# Design review: a minibinder against a hemerythrin-like domain-containing protein

Target sequence: MSQLTKTLSEEHQNILKVIDALEKEANELQRGKELDKTFLRKAVDFIKNYADKFHHMKEEDILFKELCADSNKENMRCNPVHQMLHEHDLGREHVKGIVEGLEESDKEKVIEHLWGYCSLLKEHIFKEDNILYPMADQVLSEEIMKKLHKESNKVENDRKKDKIKYLAFVKAIGKRT

Starting binder sequence: DEQAERIVRTVEKQGGLSEEEKAMLMFQSIGEVPGETGITPEEDERRVLRRVRRYRAERAARQ

The site is a helical surface of the hemerythrin-like target, where nonpolar M76, F126, I131 and M135 mix with charged R77, E123 and K127. Helix 1 of the 63-residue binder rests against target F126, while helix 2 runs from target M76 and R77 to E123 and K127. All edits are to the binder, and residues numbered above 63 belong to the target.

Both the structures and the binding outcomes are computed, with none measured in the laboratory. Each candidate is compared with the parent sequence, the best design up to that point.

## 1. E19→M and E20→D

Together, E19→M and E20→D in helix 2 are predicted to be severely damaging. In the parent sequence, E19 touches target Q138, while E20 lies against M76, M135 and V139 and forms a salt bridge with R77. The candidate has no reliable modelled placement. Aspartate keeps the charge but may be too short for these contacts, although either edit could be responsible.

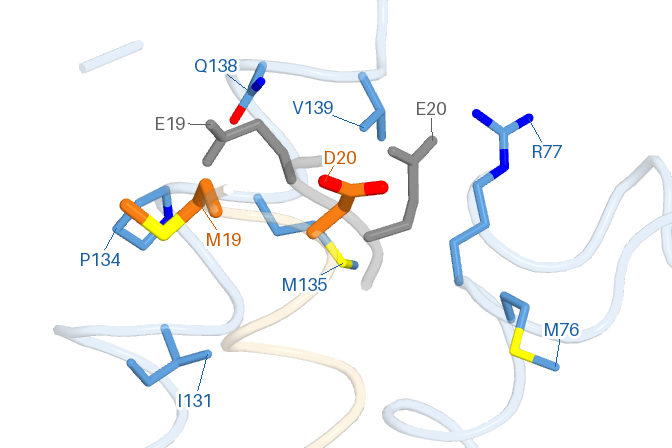
E19→M and E20→D near target M76, R77, M135 and Q138, with old side chains gray, new ones orange and target residues blue. These views use one predicted model apiece and draw its polar contacts as dashes; the text counts only contacts that most of the models share.

## 2. P34→R

The loop edit P34→R is predicted to boost binding. Proline makes no consistent contact, whereas arginine just reaches target E123. A long, positive side chain plausibly suits this acidic neighbor, and removing proline may also relax the loop. R34 is carried forward.

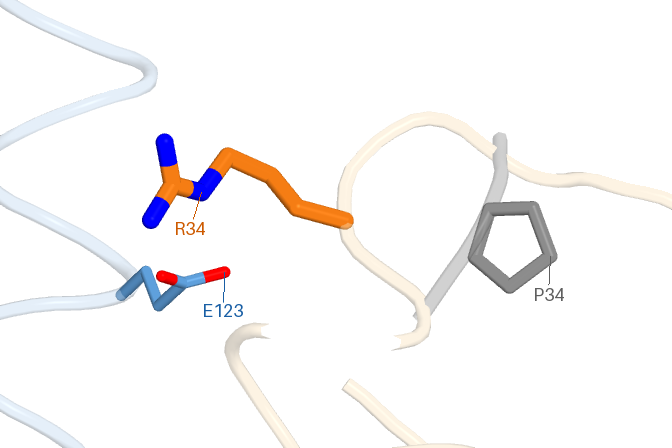
P34→R beside target E123, with the old binder laid onto the new pose.

## 3. A4→M

With A4→M in helix 1, predicted affinity rises. Alanine touches only target F126; methionine also reaches E123, and binder R34 now settles against E123 too. The longer, flexible side chain probably fills space beside the aromatic ring. M4 joins the parent sequence.

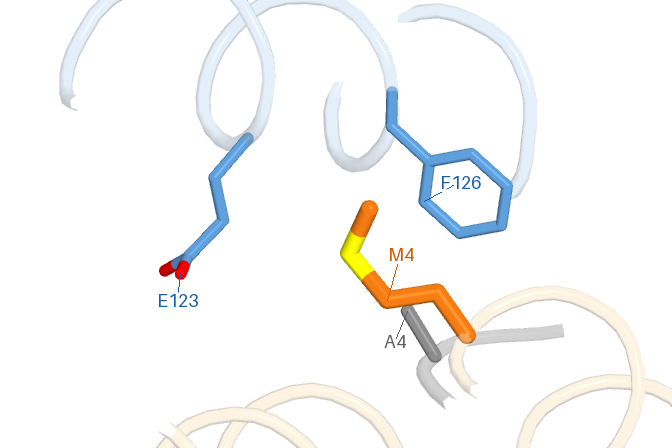
A4→M beside target E123 and F126.

## 4. E20→R and E21→R

The candidate carrying E20→R and E21→R is far less likely to bind, by the model. Both helix 2 glutamates touch target M76 in the parent sequence, and E20 pairs with R77. No dependable complex emerges after the edits. Repulsion between binder R20 and target R77 is a reasonable explanation, but neither charge reversal is tested alone.

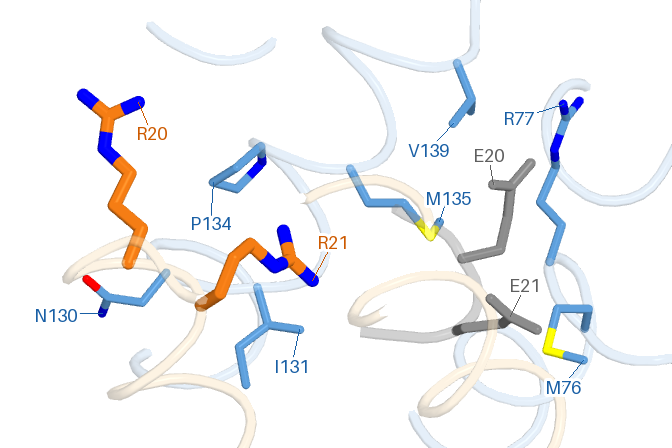
E20→R and E21→R laid onto the parent pose, near target M76, R77 and M135.

## 5. E21→F and A23→Y

Combining E21→F with A23→Y is predicted to diminish binding sharply. These helix 2 positions originally meet target M76 and M135, respectively, and the model cannot place the edited binder with confidence. Aromatic rings often suit methionine neighbors, but tyrosine may overfill the space that alanine occupies. F21 could also contribute.

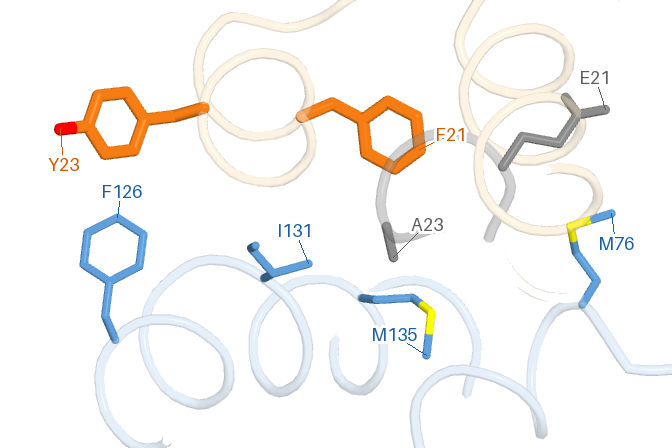
E21→F and A23→Y overlaid on the parent pose, with target M76, F126, I131 and M135.

## 6. E19→W and E20→D

With E19→W and E20→D, predicted affinity falls steeply. The parent's contacts with target Q138 and the patch around R77 give way to an uncertain binding geometry. Candidate 1 shares D20, which casts suspicion on the shorter acid, but both candidates also put a large nonpolar residue at position 19.

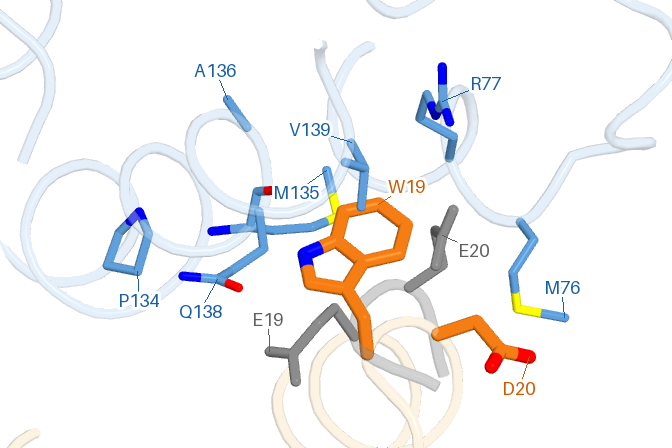
E19→W and E20→D superimposed on the parent pose, near target R77, M135, Q138 and V139.

## 7. E5→P

The single edit E5→P is predicted to be highly damaging. E5 lies against target F126, while the proline candidate has no trustworthy pose. Proline lacks a backbone amide hydrogen and restricts the chain, so it may distort the part of helix 1 that presents M4 and V8 to the target.

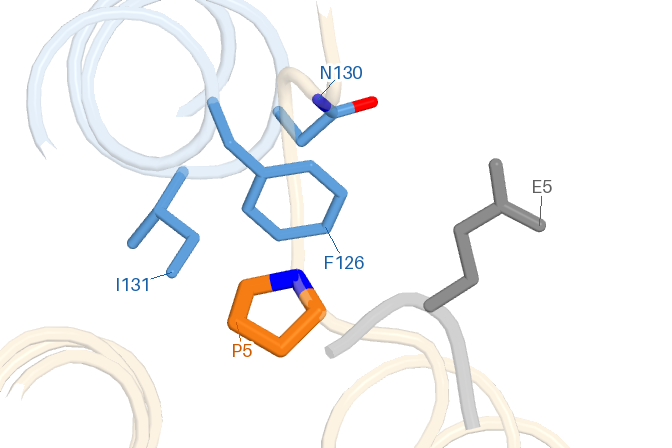
E5→P laid onto the parent pose, near target F126, N130 and I131.

## 8. D1→S and G31→N

The pair D1→S and G31→N is predicted to be advantageous. Position 1 grazes target F126 before and after. In helix 2, N31 adds a hydrogen bond to target Q83 where glycine has no stable contact, although binder I30 loses touch with F126. The new bond is the likeliest source of the gain, but the edits are not separated. Both are kept.

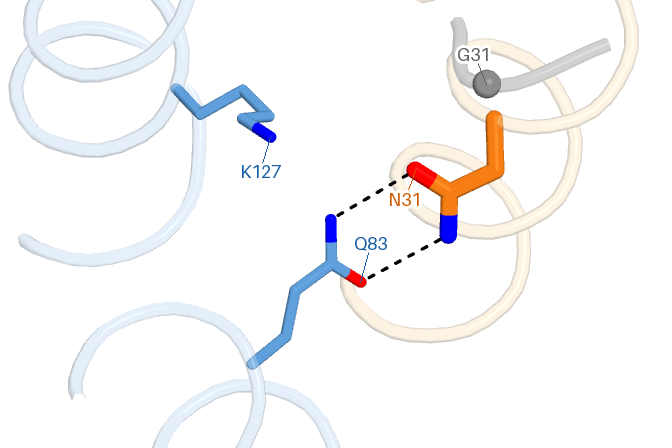
G31→N beside target Q83 and K127.

## 9. E19→A

E19→A is predicted to be tolerated, with no clear change in binding. Alanine still touches target Q138, suggesting that this helix 2 position needs neither glutamate's charge nor its length. Binder I30 loses its contact with target E123 at no apparent cost. The parent sequence retains E19.

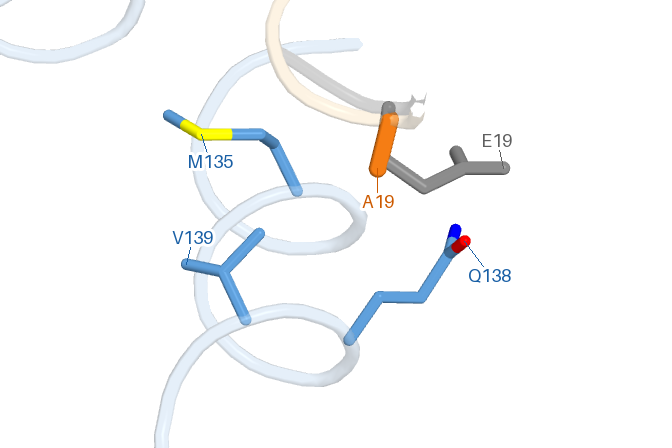
E19→A near target M135, Q138 and V139.

## 10. M4→Y and F27→N

M4→Y with F27→N makes binding much less likely, by the model. In the parent sequence, M4 meets target E123 and F126, and F27 on helix 2 nestles among P80, Q83, M84, K127 and I131. The candidate cannot be positioned reliably. Small, polar asparagine probably leaves the ring's space poorly filled, though a rigid tyrosine at position 4 may add to the loss.

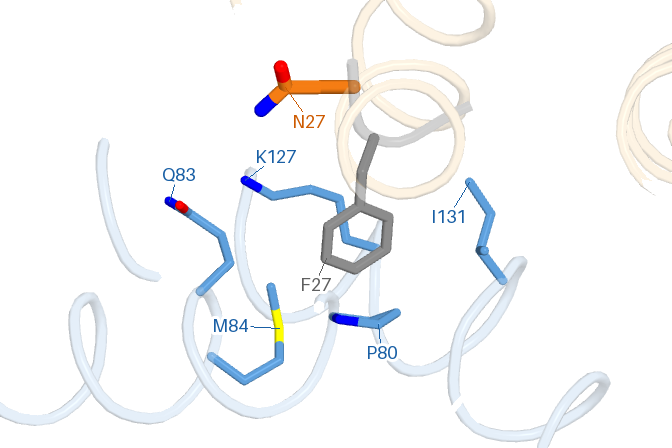
F27→N among target P80, Q83, M84, K127 and I131.

## 11. S1→N and E19→A

After S1→N and E19→A, predicted affinity is about the same. The binder's first residue gives up its faint contact with target F126, A19 stays against Q138, and binder I30 again separates from E123. The N-terminal contact appears dispensable. Neither edit is retained.

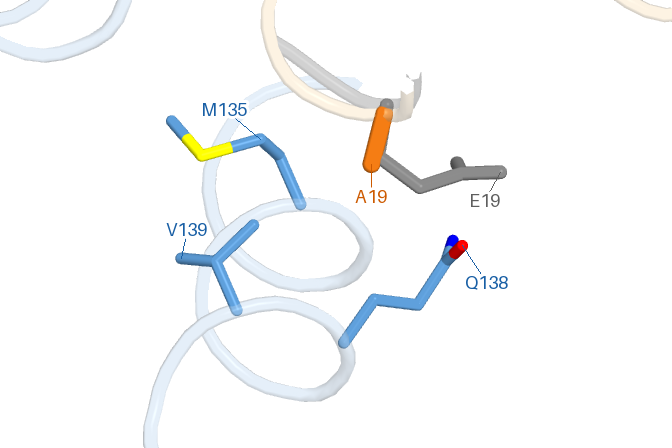
E19→A with target M135, Q138 and V139.

## 12. E5→R and E19→A

E5→R together with E19→A is predicted to be tolerated, without a gain. R5 and A19 preserve the contacts with target F126 and Q138, while binder I30 loses E123. Since E19→A is neutral alone, the charge at position 5 seems to matter little. The parent sequence stands.

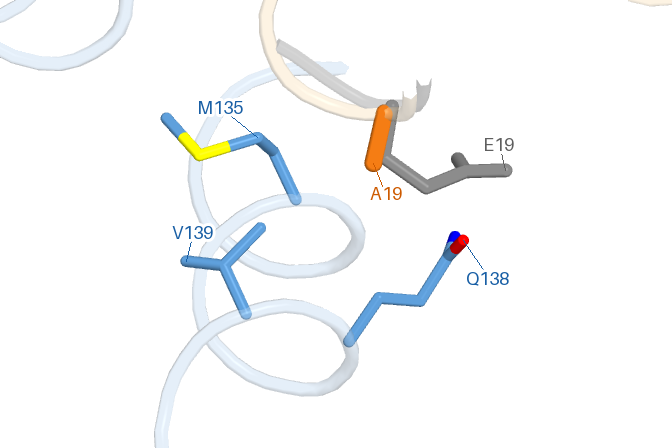
E19→A beside target Q138, with M135 and V139 also drawn.

## 13. E20→T and N31→F

E20→T and N31→F are jointly predicted to diminish binding greatly. Threonine keeps glutamate's contacts with target R77 and M135 but loses M76 and V139. Phenylalanine gives up the hydrogen bond to target Q83 and finds no lasting contact in return. Either loss along helix 2 could account for the result.

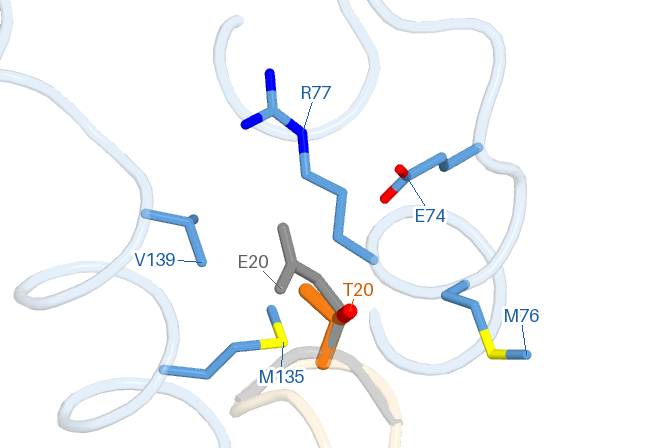
E20→T near target M76, R77, M135 and V139.

## 14. E19→A and E32→D

With E19→A and E32→D, predicted affinity holds roughly level. A19 maintains the contact with target Q138, and position 32 in helix 2 has no regular partner as either acid. Binder E20 and I30 lose contact with target R77 and E123, respectively, without an evident penalty. The edits are not carried forward.

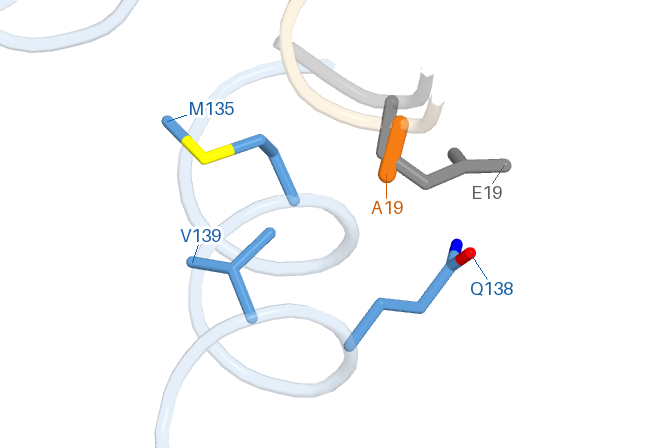
E19→A alongside target M135, Q138 and V139.

## 15. I30→R

I30→R in helix 2 is predicted to be strongly damaging. Isoleucine rests against target E123 and K127, whereas arginine forms a salt bridge with E123. Meanwhile, binder R34 loses its own salt bridge to E123, M4 loses contact with that residue, and V8 separates from target F126. R30 appears to compete for an acid that is already paired and to disturb the surrounding fit.

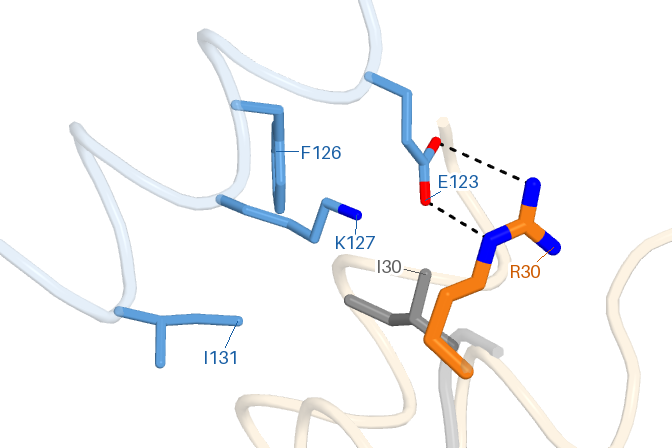
I30→R near target E123, F126, K127 and I131.

## 16. G15→P and D44→L

G15→P in a loop and D44→L in helix 3 are together predicted to boost binding. Neither position consistently touches the target before or after, so contacts do not explain the gain. Proline might stiffen the loop, and leucine favors helices more than aspartate does. Both edits enter the parent sequence.

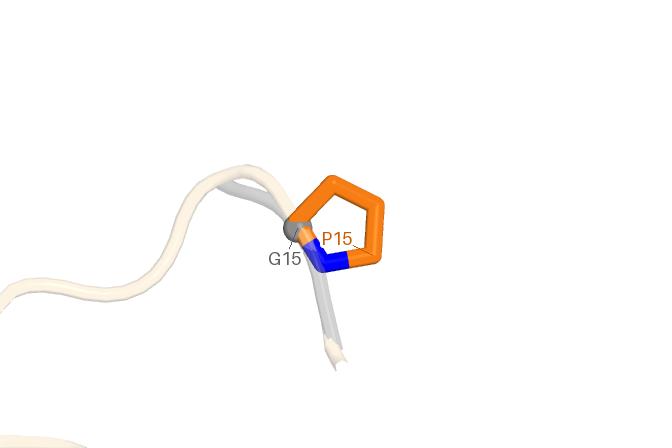
G15→P, with no target residue close enough to be drawn.

## 17. E20→T and R34→Q

With E20→T and R34→Q, predicted affinity falls. T20 keeps target M76 and R77 but exchanges V139 for M135. Q34 replaces the salt bridge to target E123 with a hydrogen bond, and binder I30 loses E123. Removing the positive charge near target K127 apparently does not make up for these changes, though each edit's share is unknown.

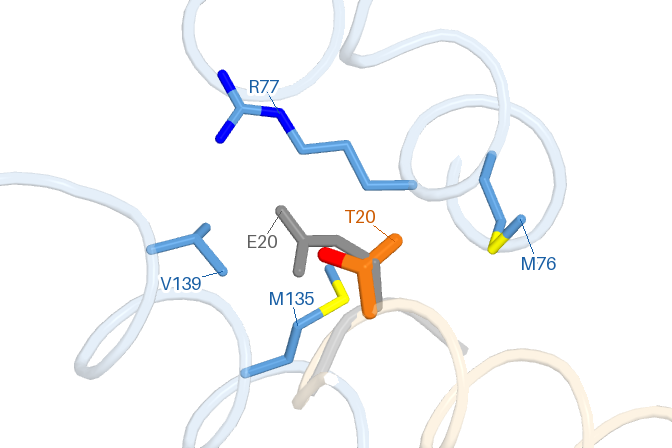
E20→T beside target M76, R77, M135 and V139.

## 18. E5→M

E5→M is predicted to be tolerated, leaving binding essentially unchanged. Methionine lies against target F126 just as glutamate and arginine do. This fits a position that needs helix compatibility more than a particular chemistry. The parent sequence keeps E5.

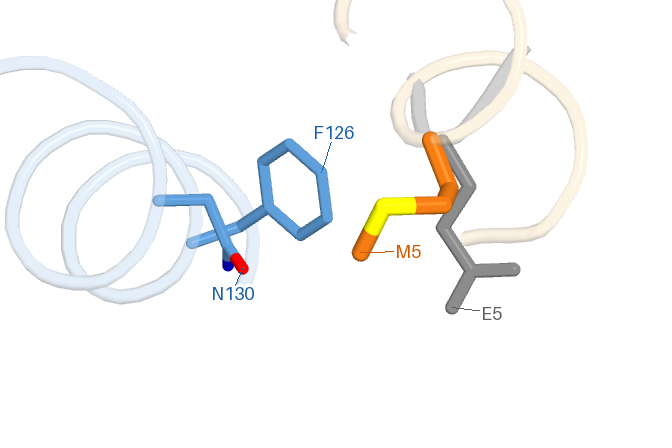
E5→M near target F126 and N130.

## The best design and what the target favors

Best binder sequence: SEQMERIVRTVEKQPGLSEEEKAMLMFQSINEVRGETGITPEELERRVLRRVRRYRAERAARQ

This design carries D1→S, A4→M, G15→P, G31→N, P34→R and D44→L. By the model, it is far more likely to bind than the start, and its interface is predicted with confidence.

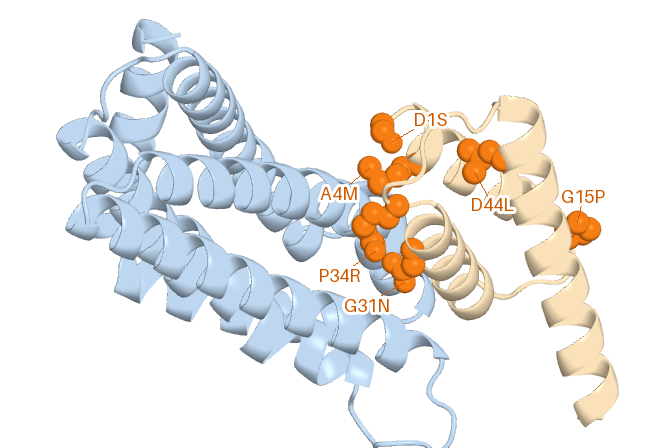
The whole final complex, with the target pale blue, the binder pale orange and side chains that differ from the start as orange spheres.

The predictions favor a largely nonpolar binder face with polar partners around it. On helix 1, methionine is preferred to alanine at position 4, joining V8 against target F126. On helix 2, they favor keeping aromatic F27 among target P80, M84 and I131, aliphatic I30 beside E123 and K127, and probably a small residue at 23. The preferred polar residues are glutamate at 20 near target R77, asparagine at 31 for Q83, and arginine at 34 for E123. The evidence for positions 20, 23, 27 and 31 comes from paired edits, as does the support for P15 and L44 away from the interface.

Binder positions 1, 5, 19 and 32 accept some variation. The predictions argue against proline at 5 and arginine at 30 and, less directly, against shortening E20 or reversing its charge, adding aromatic bulk at 21 and 23 together, or replacing F27 with a small polar residue.